# Computed substitutions in a nanobody against a Parabacteroides immunity protein domain

A loop arginine is the most distinctive residue of this site: its positive charge sits beside a strand edge and a greasy helix. It belongs to the immunity protein 43 domain-containing protein of *Parabacteroides distasonis*, and the binder is a nanobody. Every structure and every effect on binding described here was computed by a structure prediction model; nothing was measured. Both chains are numbered sequentially, not by an antibody scheme.

Target sequence: MNGGIVDLDFIDDERNKEFWSWYLTDCIKTACSDDRLPYPASTSKVTPSAKYIPYRTQLNLWKDDEKCCAYVNSIKEILAKMVAYAQWSKCDFYCYTVENTSYTKIYYYRGNEPVQFRLGINVTIHLSGKIEKLKDLMYSLCPQEGAFYLCKITIDKGNNMDIRFGYDTRYEELKKVFRDSDFSEDFSKYPRAEKFIPDWLADILKRKRISF

Starting nanobody: QVQLQESGGGLVQAGGSLRLSCAASGRTFGIFEMGWFRKAPGKEREFVAAIRLSDGVVYYADSVKGRFAFSRDNAKNTVYLQMNSLKPEDTAVYYCVAQQSVYDANGDELRALYWGQGTQVTVSS

Modelled complex:
Amino acid sequence: MNGGIVDLDFIDDERNKEFWSWYLTDCIKTACSDDRLPYPASTSKVTPSAKYIPYRTQLNLWKDDEKCCAYVNSIKEILAKMVAYAQWSKCDFYCYTVENTSYTKIYYYRGNEPVQFRLGINVTIHLSGKIEKLKDLMYSLCPQEGAFYLCKITIDKGNNMDIRFGYDTRYEELKKVFRDSDFSEDFSKYPRAEKFIPDWLADILKRKRISF
Amino acid sequence: QVQLQESGGGLVQAGGSLRLSCAASGRTFGIFEMGWFRKAPGKEREFVAAIRLSDGVVYYADSVKGRFAFSRDNAKNTVYLQMNSLKPEDTAVYYCVAQQSVYDANGDELRALYWGQGTQVTVSS
Repeated sequence: MNGGIVDLDFIDDERNKEFWSWYLTDCIKTACSDDRLPYPASTSKVTPSAKYIPYRTQLNLWKDDEKCCAYVNSIKEILAKMVAYAQWSKCDFYCYTVENTSYTKIYYYRGNEPVQFRLGINVTIHLSGKIEKLKDLMYSLCPQEGAFYLCKITIDKGNNMDIRFGYDTRYEELKKVFRDSDFSEDFSKYPRAEKFIPDWLADILKRKRISF
Repeated sequence: QVQLQESGGGLVQAGGSLRLSCAASGRTFGIFEMGWFRKAPGKEREFVAAIRLSDGVVYYADSVKGRFAFSRDNAKNTVYLQMNSLKPEDTAVYYCVAQQSVYDANGDELRALYWGQGTQVTVSS
């Protein structure tokens, strides 16, 4: 009863549905009416640096897990509403979640050029919160495989969704965003078997004297 | 690298008032939105209110609209939540949250989320 379904029931509660619609509409309207975007978006390269990517059973198992699918569908509904309201051709949503630190970015498309926008704090927290729950659930399916650091979701105007998970996200461009302690604390909560520990993470754990 | 410090929580009788404060410190440049969430035992985190710092627009949850007032001190990176006509169901730990624009090495904007440690609000009947 108090398991993962409660979060979805609360979010779908009639008292919250009208608030969500109003808040999401206002955030989109504000972003669309701002003639000066806060920063011109550039396409970032999201390329894993690992030489070997071990097979992860959880990447298949989550698709058959009712709770995981419920969170993914809930995220899809939020993003699809944004695409429909703003008349975008698609959006790309990134959530980096490493222990107590979450970073997001989102791009929208009206042509071929991606443009970043700022999502309101309530919508951001809802999306990242659902992704954190998804992270916990996917980890619990196969704890030896570790938990993802990155979830990337693309939703187009036709409601086609692509979702991808990154477990090796120590990219050169993110060095000044994440600290070594973020990863060591994440490992304490979501330990991995040695075959799933990339060299850069092993180096961090050794420097911090954490056994693995 | 933003620290959020809540204060102003406590015990109050139903119908009473409290004023919560949240001060942001550290690398506060780029904070563009701040808000309050609350967590009661056995319940999920609940949105209370948020303020968009660029224009001061405030959003309230329906459960607190008309009773709570969210404001800010522009000079101090501090926000306040005035809580009036408090009810026992308002009992919770209240968390300050902030959303900040940060940039990676390629110049791409990321939105960081920061949470305070929380302040307890208890409303007795």

The arginine is R118. In the starting model, the binder's F32 (CDR1) lay against it, S101 (CDR3) hydrogen-bonded to it, and E109 (CDR3) formed a salt bridge with it, while R111 (CDR3) brought a second positive charge close. Further along CDR3, L110 sat among target Y96, Y103, K105 and V177, and Q99 reached the helix at I121 and T124. In CDR2, R52 paired with target D26. The starting design was the first running best.

## Step 1: Y59L and L113V

Y59 (CDR2) lay against target W22, Y23 and D26, with a hydrogen bond to D26. L113 (CDR3) paired with the S102 backbone and touched T124 and I125. With both substitutions the modelled interface improved, and they were carried forward. L59 now rested on F19, W22 and Y23, and V113 on I125. Leucine probably suited the aromatic patch, though the two effects were not separated.

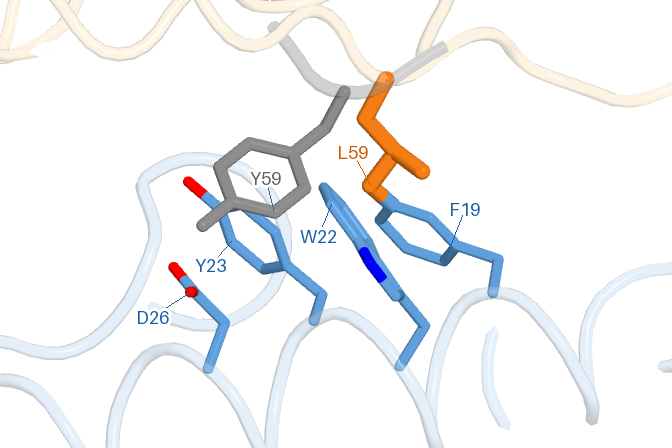
Y59L, with the old side chain gray, the new one orange and target residues F19, W22, Y23 and D26 blue. Dashes in these pictures mark polar contacts in a single prediction; only those that persist from model to model count as bonds in the text.

## Step 2: D104L and L110K

Both positions are in CDR3. D104 grazed target E173, L174, K176 and V177; L110 filled the space between Y96, Y103, K105 and V177. The pair was computed to be highly unfavorable, and the running best stood. The model found no dependable placement for either new side chain. Plausibly, a lysine was a poor fit for a largely nonpolar pocket that already holds K105.

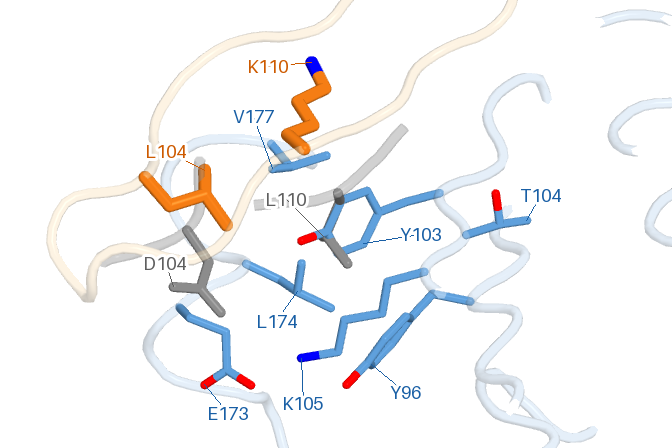
L110K and D104L, with target residues Y96, Y103, T104, K105, E173, L174 and V177.

## Step 3: L59F, D104I and L110V

L59 (CDR2) rested on target F19, W22 and Y23; D104 and L110 (both CDR3) had the contacts given in step 2. The modelled interaction became weaker, so the running best was kept. F59 had no lasting contact, I104 touched E173, and V110 reached only Y103. The pose also moved, and R52 lost its salt bridge with D26. The smaller V110 probably filled its pocket less well, but the three effects remain entangled.

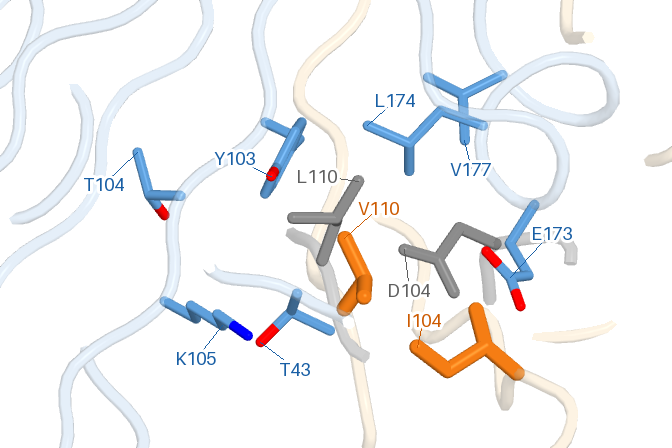
L110V and D104I, with target residues T43, Y103, T104, K105, E173, L174 and V177.

## Step 4: E33Q, A98L and R111K

E33 (CDR1) hydrogen-bonded to target Y23 and the I121 backbone and lay against G120 and I121. A98 (CDR3) just reached I121. R111 (CDR3) paired with the T104 backbone, hydrogen-bonded to the F117 backbone and sat near R118. The modelled interface deteriorated sharply, and the running best stayed. Q33 lost the bond to Y23, L98 gained little, and K111 lost the bond to F117. K111 also kept a positive charge beside R118, a likely handicap.

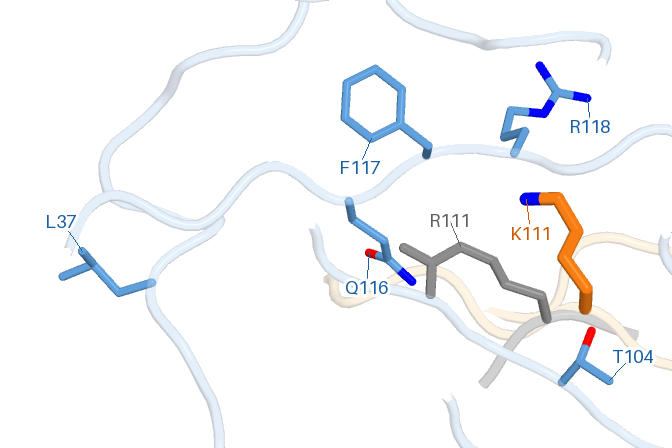
R111K, with target residues L37, T104, Q116, F117 and R118.

## Step 5: Q99L

Q99 (CDR3) hydrogen-bonded to target T124 and the L119 backbone, and lay against I121 and T124. Made alone, this substitution was computed to be unfavorable, and it was not carried forward. L99 still covered I121 and T124 but formed neither hydrogen bond, which may explain the loss. The pose shifted too, and the binder's F32 left R118.

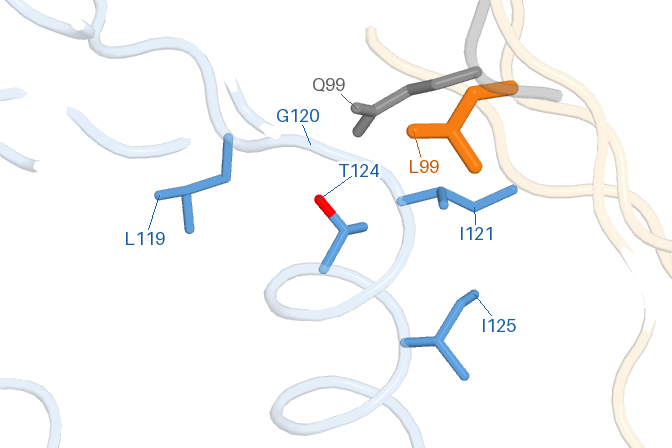
Q99L, with target residues L119, G120, I121, T124 and I125.

## Step 6: S54W, V58S and Q99L

In CDR2, S54 had no lasting contact and V58 only brushed target W22; Q99 (CDR3) had the bonds described in step 5. The modelled interaction got weaker, leaving the running best in place. W54 merely grazed D34, S58 touched nothing, and L99 again lacked the hydrogen bonds. In the shifted pose R52 lost its salt bridge with D26. That loss of polar pairing is a likely contributor.

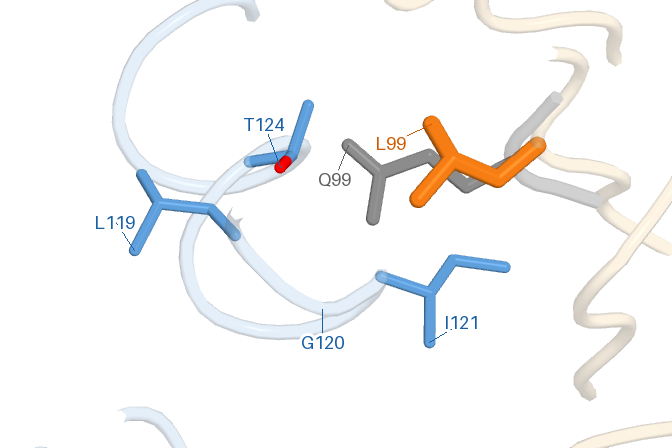
Q99L, with target residues L119, G120, I121 and T124.

## Step 7: R52L, Y103R and R111K

R52 (CDR2) held a salt bridge with target D26. Y103 (CDR3) skimmed K176 and V177, and R111 (CDR3) had the contacts listed in step 4. Together the substitutions were computed to be unfavorable; none was adopted. L52 lay against Y23 without any charge pairing, R103 came near target R36 and R118, and K111 kept only its backbone pairing with T104. Charge probably worked against this set: one attraction went and new repulsion appeared.

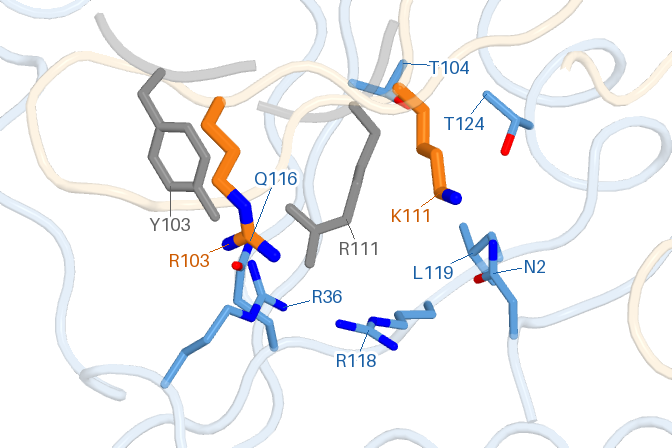
R111K and Y103R, with target residues N2, R36, T104, Q116, R118, L119 and T124.

## Step 8: R111Q

R111 (CDR3) paired with the target's T104 backbone, hydrogen-bonded to the F117 backbone and lay against T104 and R118, whose charge matched its own. With this single substitution the modelled interface improved, and Q111 joined the running best. Q111 kept the T104 pairing, still rested on R118 and hydrogen-bonded to the L119 backbone. Removing a positive charge beside R118 is the likeliest benefit.

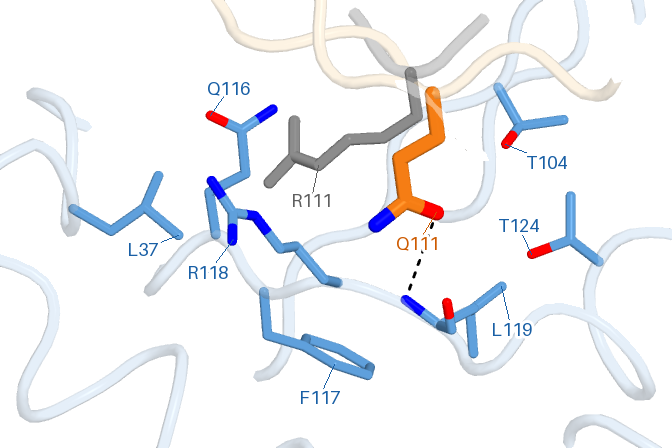
R111Q, with target residues L37, T104, Q116, F117, R118, L119 and T124.

## Step 9: E33Y, R52Y and Y114F

E33 (CDR1) lay against target G120 and I121 and hydrogen-bonded to the I121 backbone; R52 (CDR2) paired with D26; Y114 (CDR3) grazed Y103. The modelled interaction became much weaker, and the running best was unchanged. Y33 kept only I121, Y52 had no lasting contact, and F114 rested on T101. Neutral tyrosines could not replace the lost salt bridge, a probable part of the cause.

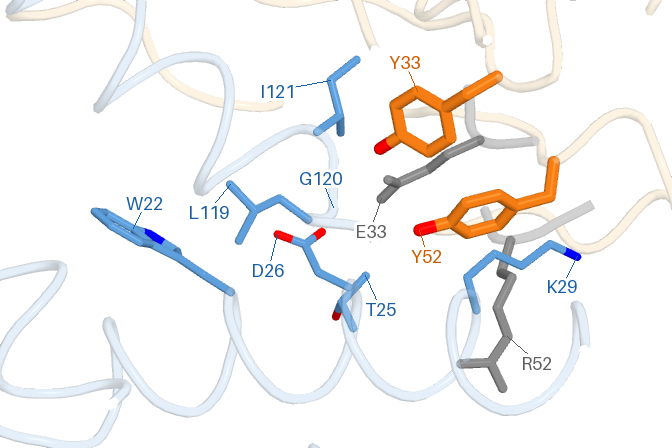
E33Y and R52Y, with target residues W22, T25, D26, K29, L119, G120 and I121.

## Step 10: E109L, L110M and Q111Y

All three lie in CDR3. E109 formed a salt bridge with target R118 and a backbone hydrogen bond to Q116; L110 sat among Y96, Y103, K105 and V177; Q111 bonded as in step 8. The modelled interface deteriorated, so the running best remained. L109 kept only its backbone bond, M110 reached Y103, K105, L174 and V177, and Y111 contacted R118 and L119. Losing the negative charge opposite R118 probably hurt.

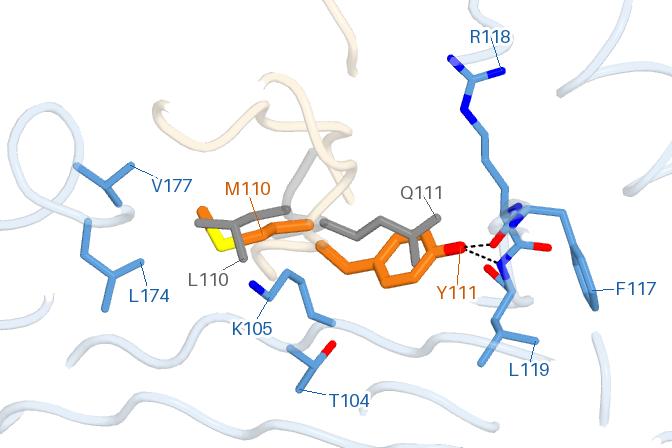
Q111Y and L110M, with target residues T104, K105, F117, R118, L119, L174 and V177.

## Step 11: V58T

V58 (CDR2) had no lasting contact with the target in the running best. The modelled interface was essentially unchanged, and valine was retained. T58 made no lasting contact either, which fits the flat result.

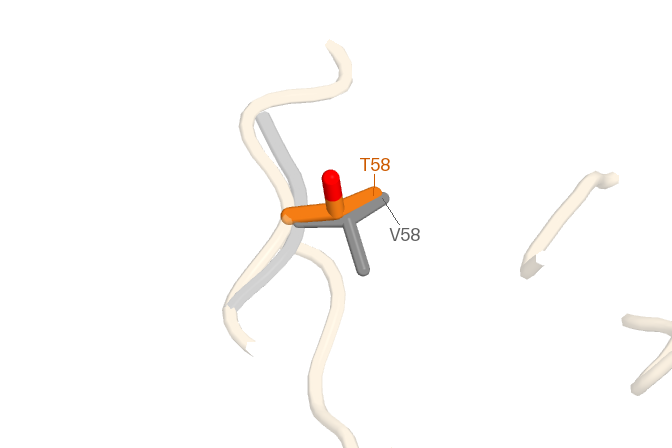
V58T, with the old binder laid onto the new pose and no target residue close enough to be drawn.

## Step 12: E33D, L59I and Y114W

E33 (CDR1) held the I121 backbone and lay against target G120 and I121, L59 (CDR2) rested on F19 and W22, and Y114 (CDR3) skimmed Y103. The set left the modelled interaction about as strong as before, and it was not carried forward. D33 kept both the hydrogen bond and its contact with I121, I59 lost its lasting contacts, and W114 still only skimmed Y103. Retaining the acid at 33 may have helped preserve the interface.

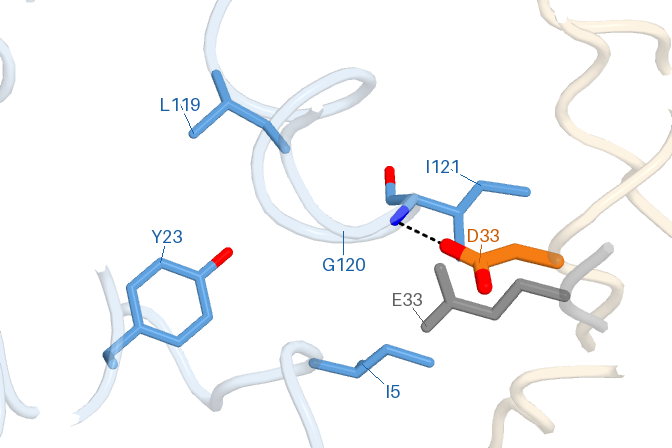
E33D, with target residues I5, Y23, L119, G120 and I121.

## Step 13: A112V

A112 (CDR3) lay against target Y103. This lone substitution was computed to be neutral, and alanine stayed. V112 turned to V177 instead, while the binder's V102 lost its contact with Y103. One nonpolar contact seems to have been traded for another.

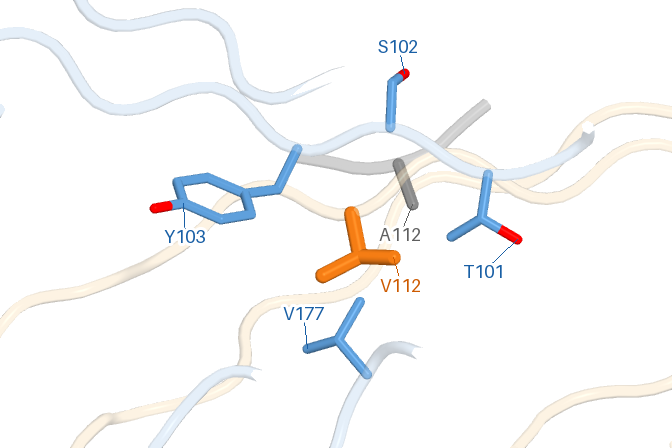
A112V, with target residues T101, S102, Y103 and V177.

## Step 14: E33P and L110I

E33 (CDR1) had its hydrogen bond to the I121 backbone, and L110 (CDR3) its pocket of target Y96, Y103, K105 and V177. Together the substitutions were computed to be strongly unfavorable, and the running best held. P33 touched I121 without the hydrogen bond, which proline's side chain cannot form. I110 met only Y103 and E173, and the pose shifted. Either change could have contributed.

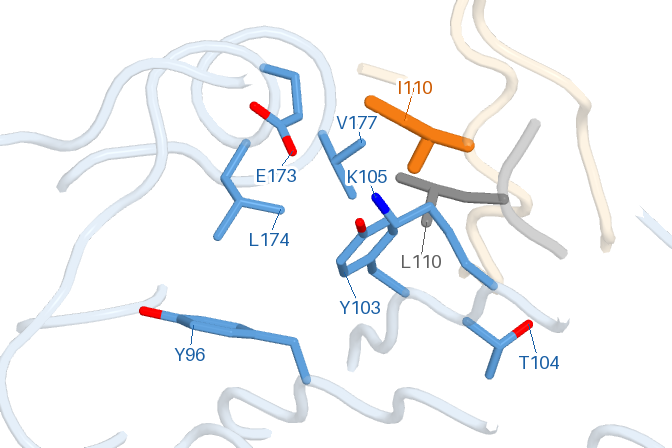
L110I, with target residues Y96, Y103, T104, K105, E173, L174 and V177.

## Step 15: V97W, Q99S and N106S

All three are in CDR3. V97 lay against target I121 and I125, Q99 bonded to T124 and the L119 backbone, and N106 lightly touched S44 and E173. The modelled interface deteriorated markedly, and nothing was adopted. W97 kept only I121, S99 touched I121 without hydrogen bonds, and S106 rested on S44. The short serine at 99 probably gave up too much reach, although the shifted pose also cost E33 its contacts.

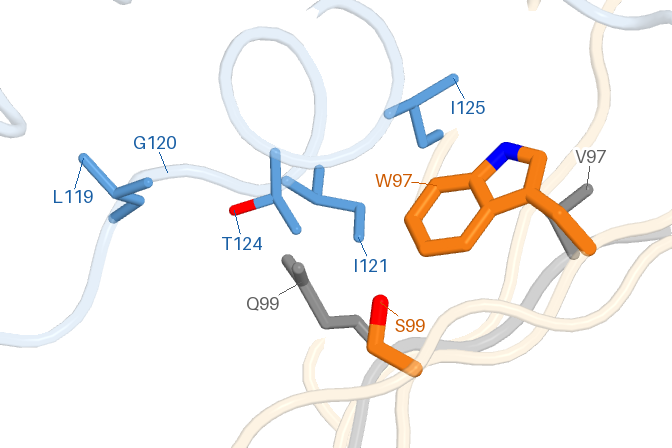
Q99S and V97W, with target residues L119, G120, I121, T124 and I125.

## Step 16: Q99L, G107L and A112V

Again all three lie in CDR3. Q99 hydrogen-bonded to target T124 and the L119 backbone, G107 made a backbone hydrogen bond to Y39, and A112 lay against Y103. The modelled interaction got stronger, and all three were carried forward. L99 covered G120, I121 and T124; L107 settled on Y171, E173 and L174; V112 met V177. D104 also gained a salt bridge with K176. Added nonpolar contact probably outweighed the lost hydrogen bonds, but G107L was never tested alone.

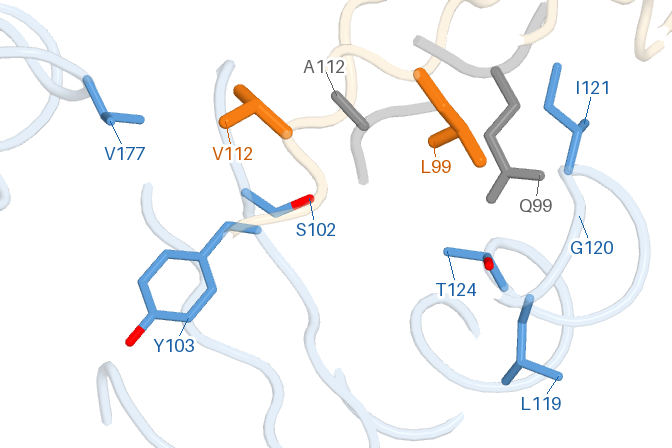
Q99L and A112V, with target residues S102, Y103, L119, G120, I121, T124 and V177.

## Step 17: R52L and S101I

R52 (CDR2) paired with target D26 and lay against T30; S101 (CDR3) hydrogen-bonded to R118. The pair was computed to be unfavorable, so the running best was kept. L52 had no lasting contact, and I101 lay against R118 without a hydrogen bond. Both nonpolar replacements gave up polar partners, the likely reason.

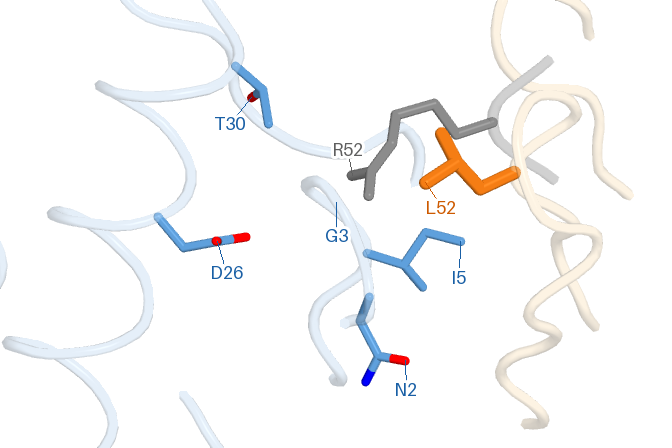
R52L, with target residues N2, G3, I5, D26 and T30.

## Step 18: R52L, L99I and S101Q

R52 (CDR2) again held target D26 and T30, L99 (CDR3) covered G120, I121 and T124, and S101 (CDR3) bonded to R118. The modelled interface deteriorated, and the running best stood. L52 again made no lasting contact, I99 lost G120, and Q101 kept its bond to R118. The missing salt bridge with D26 is a likely factor.

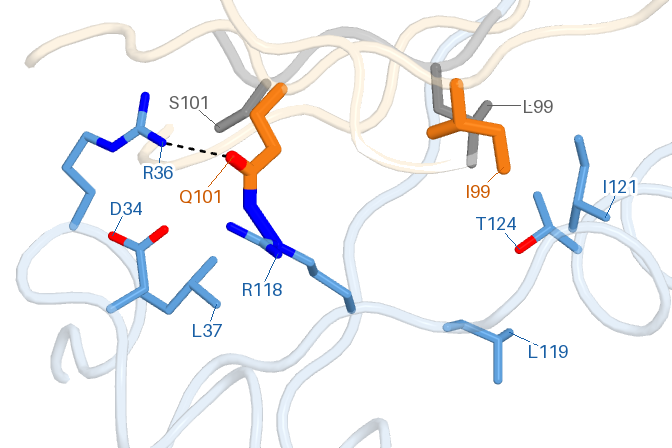
L99I and S101Q, with target residues D34, R36, L37, R118, L119, I121 and T124.

## The best design

The design from step 16 finished as the overall best, with a modelled interface far better than the start's. It carries Y59L, Q99L, G107L, R111Q, A112V and L113V.

Final nanobody: QVQLQESGGGLVQAGGSLRLSCAASGRTFGIFEMGWFRKAPGKEREFVAAIRLSDGVVLYADSVKGRFAFSRDNAKNTVYLQMNSLKPEDTAVYYCVALQSVYDANLDELQVVYWGQGTQVTVSS

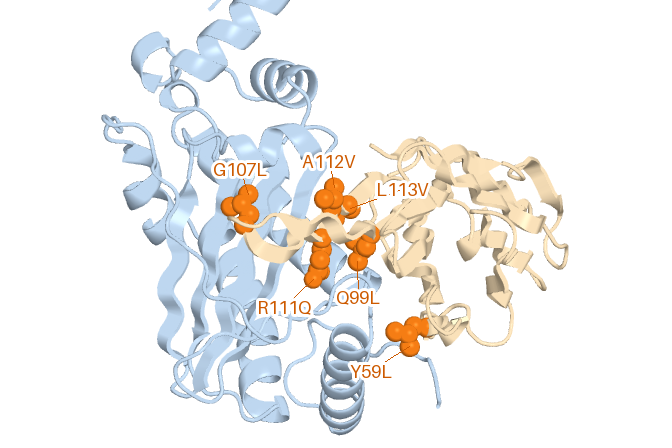
The whole final complex, with the target pale blue, the binder pale orange and the side chains that differ from the start shown as orange spheres.

## What this target wants from a binder

Around R118, the predictions favored a negative charge at 109 and a neutral, polar residue at 111. R111Q gained on its own, whereas both sets containing lysine there lost. Tyrosine at 111 also lost, but alongside E109L.

At 52, arginine facing D26 was favored: every set replacing it with leucine or tyrosine lost, though it was never changed alone. At 33, an acid that can hold the I121 backbone looked safest; glutamine, tyrosine and proline all appeared in sets that lost heavily, while aspartate's set was neutral.

At 110, leucine was favored for the pocket around Y103 and V177. Lysine, valine, methionine and isoleucine all came in losing sets, so its exact shape seems to matter, with some doubt.

Position 99 depended on context. Leucine lost alone in an earlier background, yet belonged to the gaining trio with G107L and A112V. Since A112V alone was neutral, L107 or the combination may matter most. Leucine at 59 came in with a gain, but its own share is unknown.

The predictions advise against adding positive charge near R118, giving up the partner of D26, or putting a charge into the pocket of L110.